# Editing a minibinder against a Pseudomonas RNase A-like domain

The target was an RNase A-like domain-containing protein from Pseudomonas.

Target sequence: MIEKHIGRTDAQLAQRLDAEPHIPAASTFPDRSTAELSAARALAANERRIEKFLAGKKEKTTIRHTFTQPVGTSLLNGRTDYLPASKVLLVLKKDQQKPMGYFLLTGFPEV

Starting minibinder: MLLGFEEMKREADRIISAAQREYAQGRPDAEKIGELLKFLQKYARRSERQKRELKRIAEEKKREHPKEAELFNFFLDFIEEQ

All structures and binding effects described here were predicted by computer, not measured.

## Y23A/F74V

The first mutant shrank two aromatic side chains on the binder. Y23, in helix 1, had packed against and hydrogen-bonded to target S33, while F74, in helix 4, had rested on target L37 and R41.

With both edits, the predictions left the parent sequence by far the better binder. The mutant could not be placed reliably on the target. Losing two rings probably removed too much contact surface, though the blame could not be divided between them.

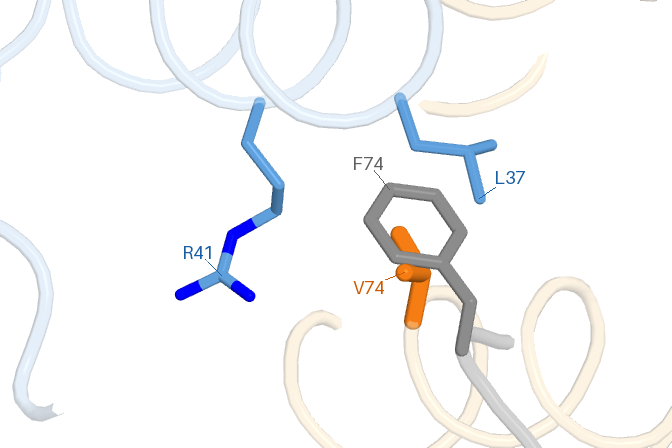
F74V beside target L37 and R41, with the old side chain in gray, the new one in orange and target residues in blue. Throughout, dashed lines are the polar contacts of just the one model drawn; the description keeps to bonds found in a majority of the models.

## A30L

Binder A30, in helix 2, sat against target E36, A39 and A40, and made a backbone hydrogen bond to E36. This edit replaced its methyl group with leucine's longer, branched side chain.

The predicted effect on affinity was severely detrimental, and no trustworthy complex emerged. Alanine lets helices approach closely, so leucine probably needed more room than the site offered.

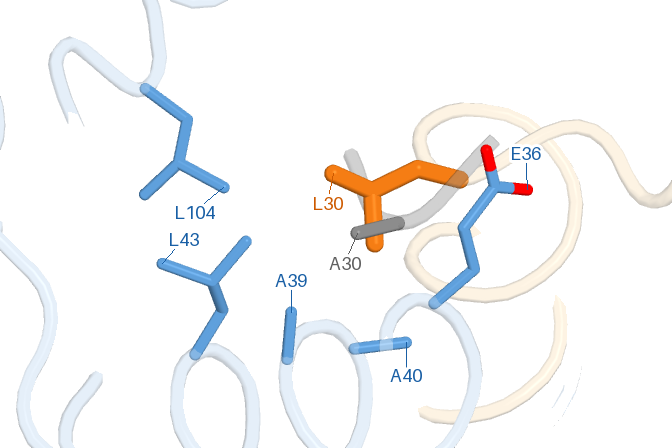
A30L among target E36, A39, A40, L43 and L104.

## A30E/E81D

Here binder A30, nestled against target E36, A39 and A40, became glutamate. Binder E81, which formed a salt bridge from helix 4 to target R41, was shortened to aspartate.

Predicted binding dropped sharply, and the mutant's position on the target was uncertain. Glutamate may have crowded the site and repelled target E36, while aspartate may have fallen short of R41. Either could have been responsible.

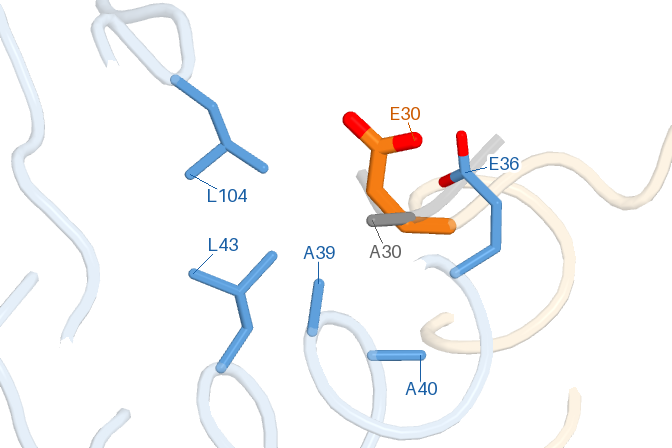
A30E with target E36, A39, A40, L43 and L104.

## E31D

Binder E31, in helix 2, lay against target M100 and L104 and hydrogen-bonded to the L104 backbone. Aspartate kept the charge on a side chain one carbon shorter.

Against the parent sequence, the mutant was at a large disadvantage in modelled binding. D31 only grazed target L43 and Y102, and the hydrogen bond was gone. Charge alone was apparently insufficient: the acid had to reach the target's backbone.

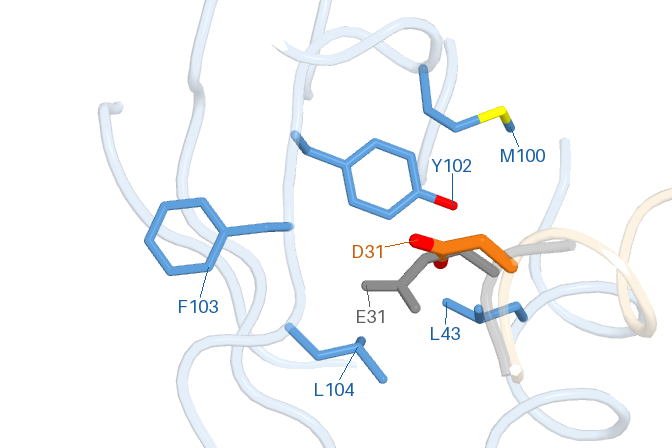
E31D near target L43, M100, Y102, F103 and L104.

## Y23Q/E31W

This mutant put glutamine in place of binder Y23, which touched target S33. Tryptophan replaced binder E31, the partner of target M100 and L104.

The computed outcome, relative to the parent sequence, was a heavy loss of binding. Q23 still hydrogen-bonded to S33, but binder E70 no longer did. W31 packed against target L43, M100 and Y102 without bonding to the L104 backbone. That missing bond, shared with E31D, was a plausible cause, although Y23Q may have contributed.

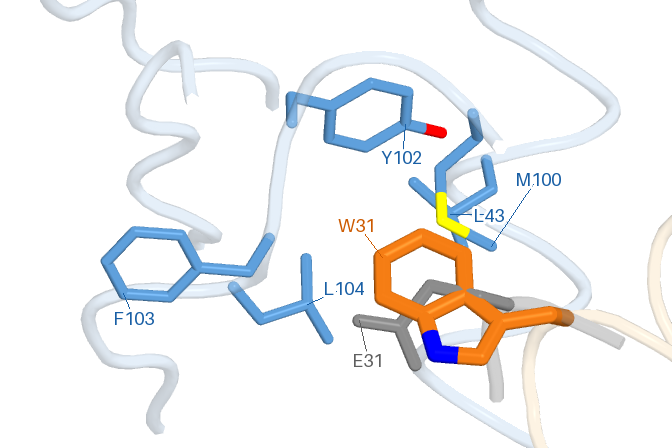
E31W alongside target L43, M100, Y102, F103 and L104.

## I33T

Binder I33, in helix 2, covered target L37 and A40. Threonine is similarly branched, but smaller and polar.

With this edit, the parent sequence was expected to remain the better binder. T33 touched only A40, and binder L71 now contacted target L37. Binder Y23 also lost its hydrogen bond to target S33, and binder A30 its contact with A40. Threonine was probably a poorer cover for this hydrophobic patch.

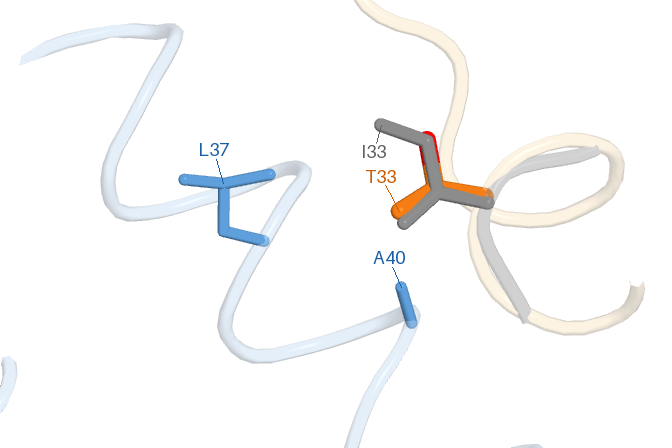
I33T next to target L37 and A40.

## E22D/Q25A

Both edits fell in helix 1 of the binder, where neither E22 nor Q25 made any lasting contact with the target.

The predicted effect on affinity was beneficial, and this mutant became the parent sequence. D22 and A25 also stayed clear of the target, so contacts did not explain the gain. Alanine favors helices and might have steadied the binder, but neither edit was tested alone.

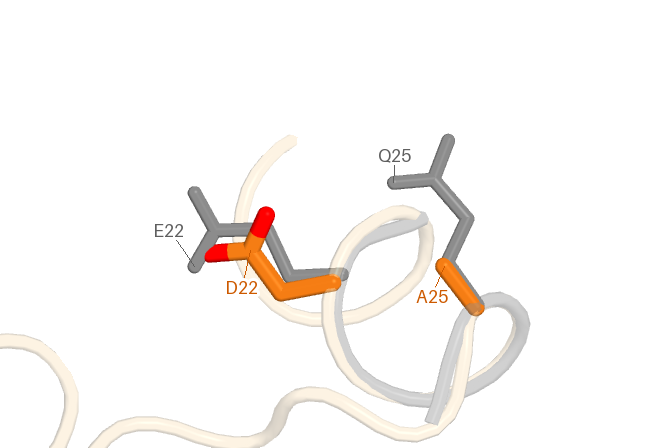
E22D and Q25A, with no target residue near enough to be drawn.

## A30L with D22 and A25 in place

Leucine was tried at binder position 30 in the new parent sequence, where alanine still lay against target E36, A39 and A40.

Modelled binding fell steeply, again without a dependable placement on the target. The same result on two backgrounds strengthened the inference that space here was tight.

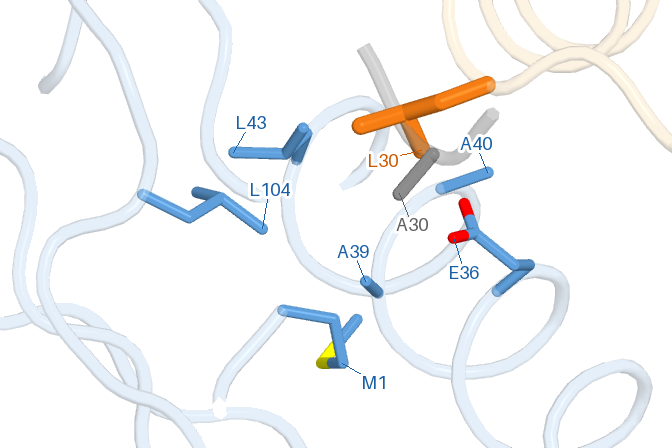
A30L surrounded by target M1, E36, A39, A40, L43 and L104.

## P28Q

Binder P28, in the loop before helix 2, leaned on target R32 and E36. This edit exchanged its rigid ring for a flexible polar side chain.

In the predicted comparison of binding, the advantage went to the parent sequence. Q28 kept the E36 contact but lost R32. Proline may have both supplied a compact packing surface and held the loop in shape.

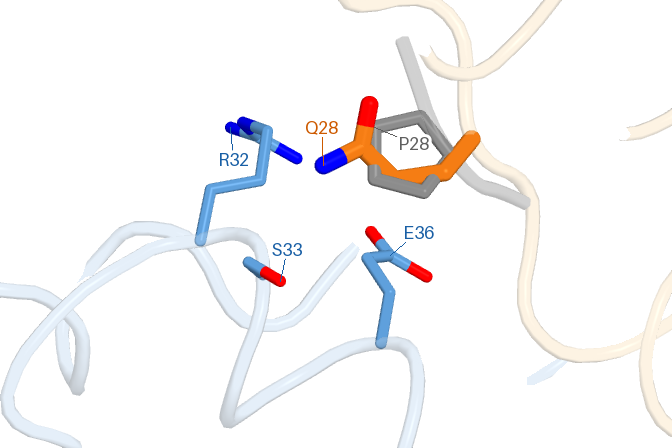
P28Q by target R32, S33 and E36.

## L37I/E70I

Two binder residues became isoleucine. L37, in helix 2, had spanned target A40, R41 and A44, and E70, in helix 4, had hydrogen-bonded to target S33.

The expected result was a large loss of binding from the parent sequence, with no convincing bound arrangement. Isoleucine branches closer to the backbone than leucine, which may have spoiled the fit at 37, and its side chain cannot hydrogen-bond at 70. The two effects could not be separated.

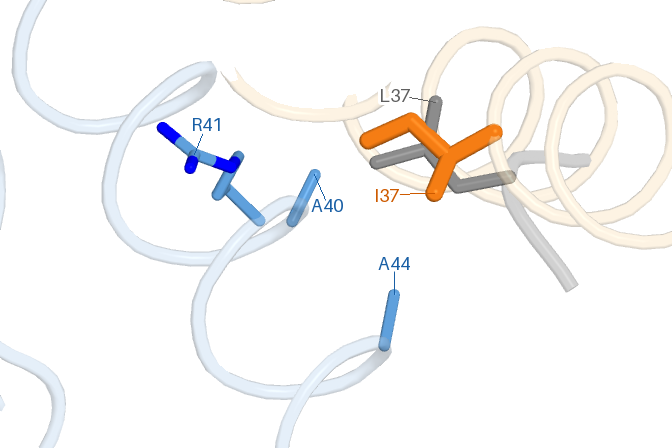
L37I facing target A40, R41 and A44.

## D29L/K32N

Binder D29, in the loop before helix 2, sat close to the similarly charged target E36. Binder K32 had no consistent target partner. Both were replaced with neutral residues.

After these edits, the parent sequence was predicted to be much the stronger binder. L29 removed the charge pairing and made a backbone hydrogen bond to E36, N32 remained out of contact, and binder K38 gained a salt bridge to target E47. However, binder P28, E31 and L37 lost their packing on target E36, M100 and R41, respectively, and binder E70 came near another acid, target D31. Aspartate often caps the start of a helix, so replacing it may have unsettled helix 2, though K32N could also have mattered.

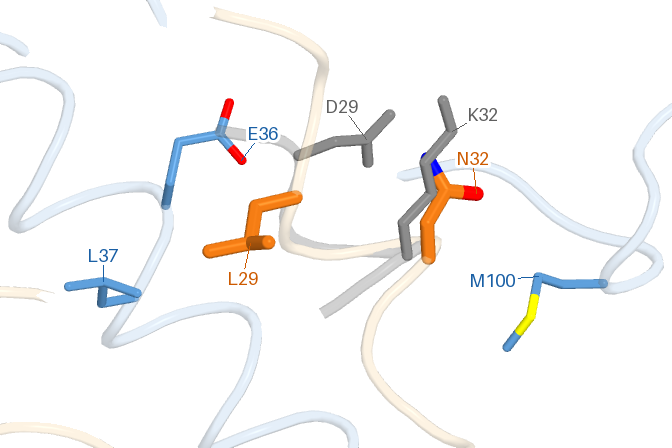
D29L and K32N with target E36, L37 and M100.

## L37P/E70Q

Proline replaced binder L37, which lay across target A40, R41 and A44. Glutamine replaced binder E70, the hydrogen-bond partner of target S33.

The computed effect on affinity was strongly detrimental. P37 touched only A44, and Q70 packed on target L37 instead of bonding to S33. Binder F74 picked up target A40, but binder K38 lost A44 and E47, and binder F78 lost R41. Proline likely distorted helix 2, although E70Q's share was unknown.

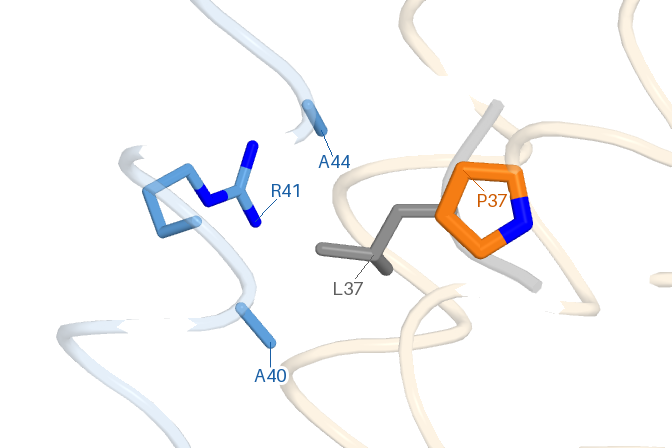
L37P opposite target A40, R41 and A44.

## E70F/F78N

Both edits were in the binder's helix 4, where E70 hydrogen-bonded to target S33 and F78 packed on target R41.

Binding was predicted to go down drastically, and the complex could not be modelled with confidence. The pair removed a polar partner for serine and a ring that could lie along arginine's side chain. Either loss might have mattered.

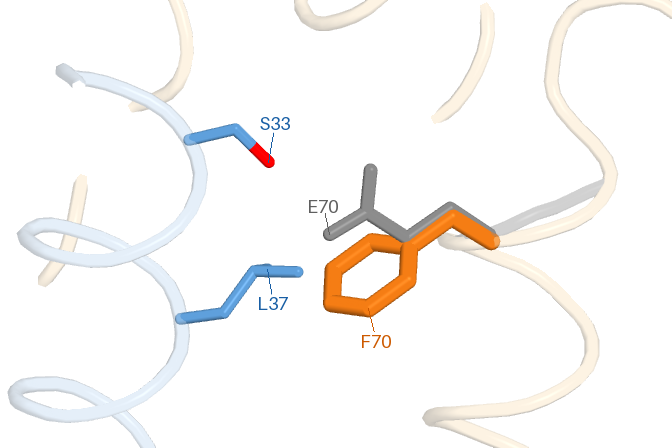
E70F near target S33 and L37, with the mutant superimposed on the parent sequence's pose.

## K38R

Binder K38, in helix 2, packed against target A44 and E47. Arginine retained the positive charge with a broader tip.

In predicted binding, mutant and parent sequence roughly tied, so the edit was not kept. R38 preserved both contacts and added a salt bridge to E47. Such bridges often yield little at a protein surface, where water competes for both charges.

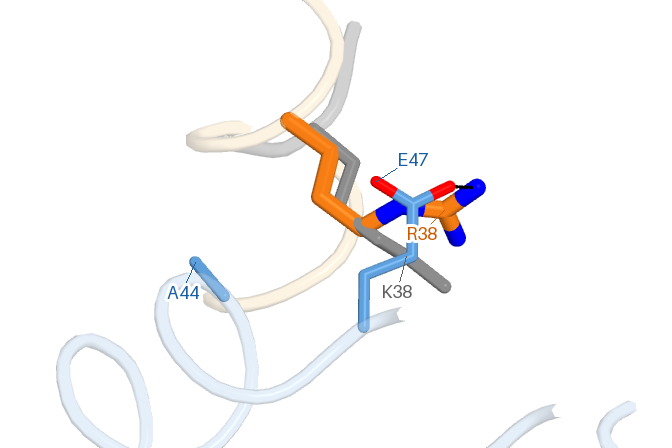
R38 from the K38R edit beside target A44 and E47.

## K38M

The same binder lysine, lying on target A44 and E47, was changed to methionine, which is long and flexible but uncharged.

The modelled binding outcome was a gain over the parent sequence, and the edit was carried forward. M38 kept both contacts and reached target L43. Binder Q41 formed hydrogen bonds to target E47 and the A44 backbone, and binder E31 added packing on target F103. Binder Y23 stopped packing on target S33, as did binder A30 on A40. Alongside the arginine result, this suggested that hydrophobic packing was worth more here than charge pairing.

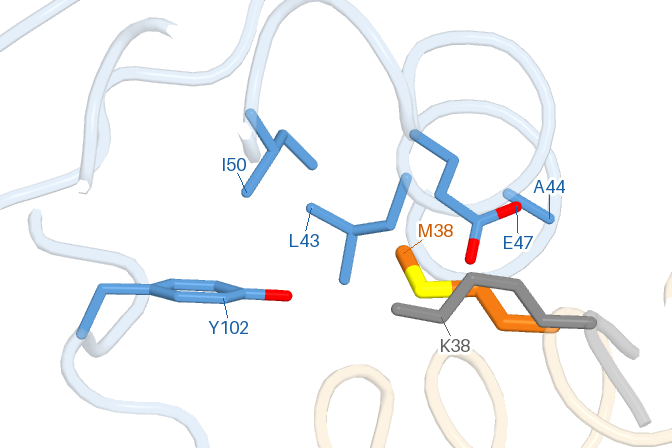
K38M among target L43, A44, E47, I50 and Y102.

## A30V/F74Y

Binder A30, now touching target E36 and A39 with its backbone bonded to E36, grew to valine. Binder F74, on target L37 and R41, gained a hydroxyl group as tyrosine.

With these edits, the parent sequence was predicted to stay far ahead as a binder. V30 touched E36, A39 and A40 but lost the backbone hydrogen bond. Y74 kept its packing and bonded to the backbone of target L37, while binder Q41 lost both of its hydrogen bonds and binder D29 no longer sat close to E36. Crowding at 30 would fit the other substitutions there, but F74Y could not be ruled out.

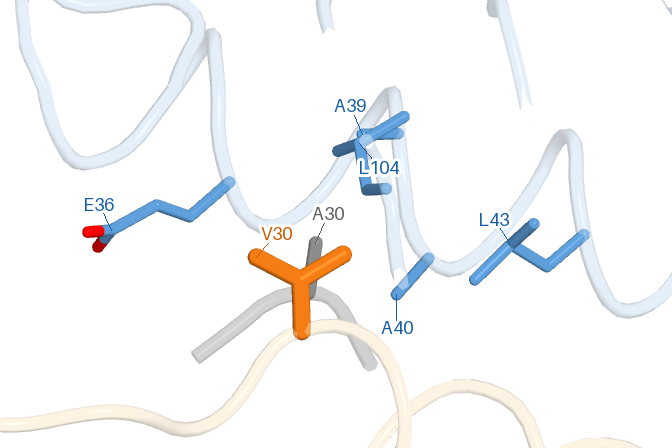
A30V against target E36, A39, A40, L43 and L104.

## The resulting design

The best design carried E22D/Q25A/K38M. It was predicted to bind better than the starting minibinder, with a confidently modelled interface.

Final sequence: MLLGFEEMKREADRIISAAQRDYAAGRPDAEKIGELLMFLQKYARRSERQKRELKRIAEEKKREHPKEAELFNFFLDFIEEQ

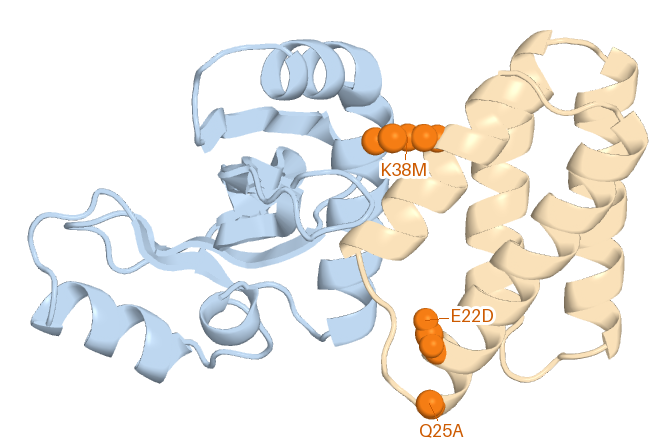
The final complex, with the target in pale blue, the binder in pale orange and side chains that differ from the start as orange spheres.

## What this target wants from a binder

The predictions favored close, largely hydrophobic packing of the binder's helix 2 against the target helix from E36 to E47. On the binder, that meant a small alanine at 30, isoleucine at 33 and methionine at 38, with Q41 supplying hydrogen bonds nearby. They also favored glutamate at 31, long enough to reach the backbone of target L104, and proline at 28.

Binder L37, F74, F78 and E81 gathered around target R41, while binder Y23 bonded to target S33. Keeping these residues, along with D29 and E70, was the safer predicted choice, though each was changed only in paired edits. D22 and A25 were favored together for reasons the contacts did not reveal.

The predictions argued against extra bulk at 30, a shorter acid at 31, a small polar residue at 33 and, less directly, proline within helix 2. They also gave little reason to chase an isolated salt bridge or hydrogen bond, especially at the expense of existing packing.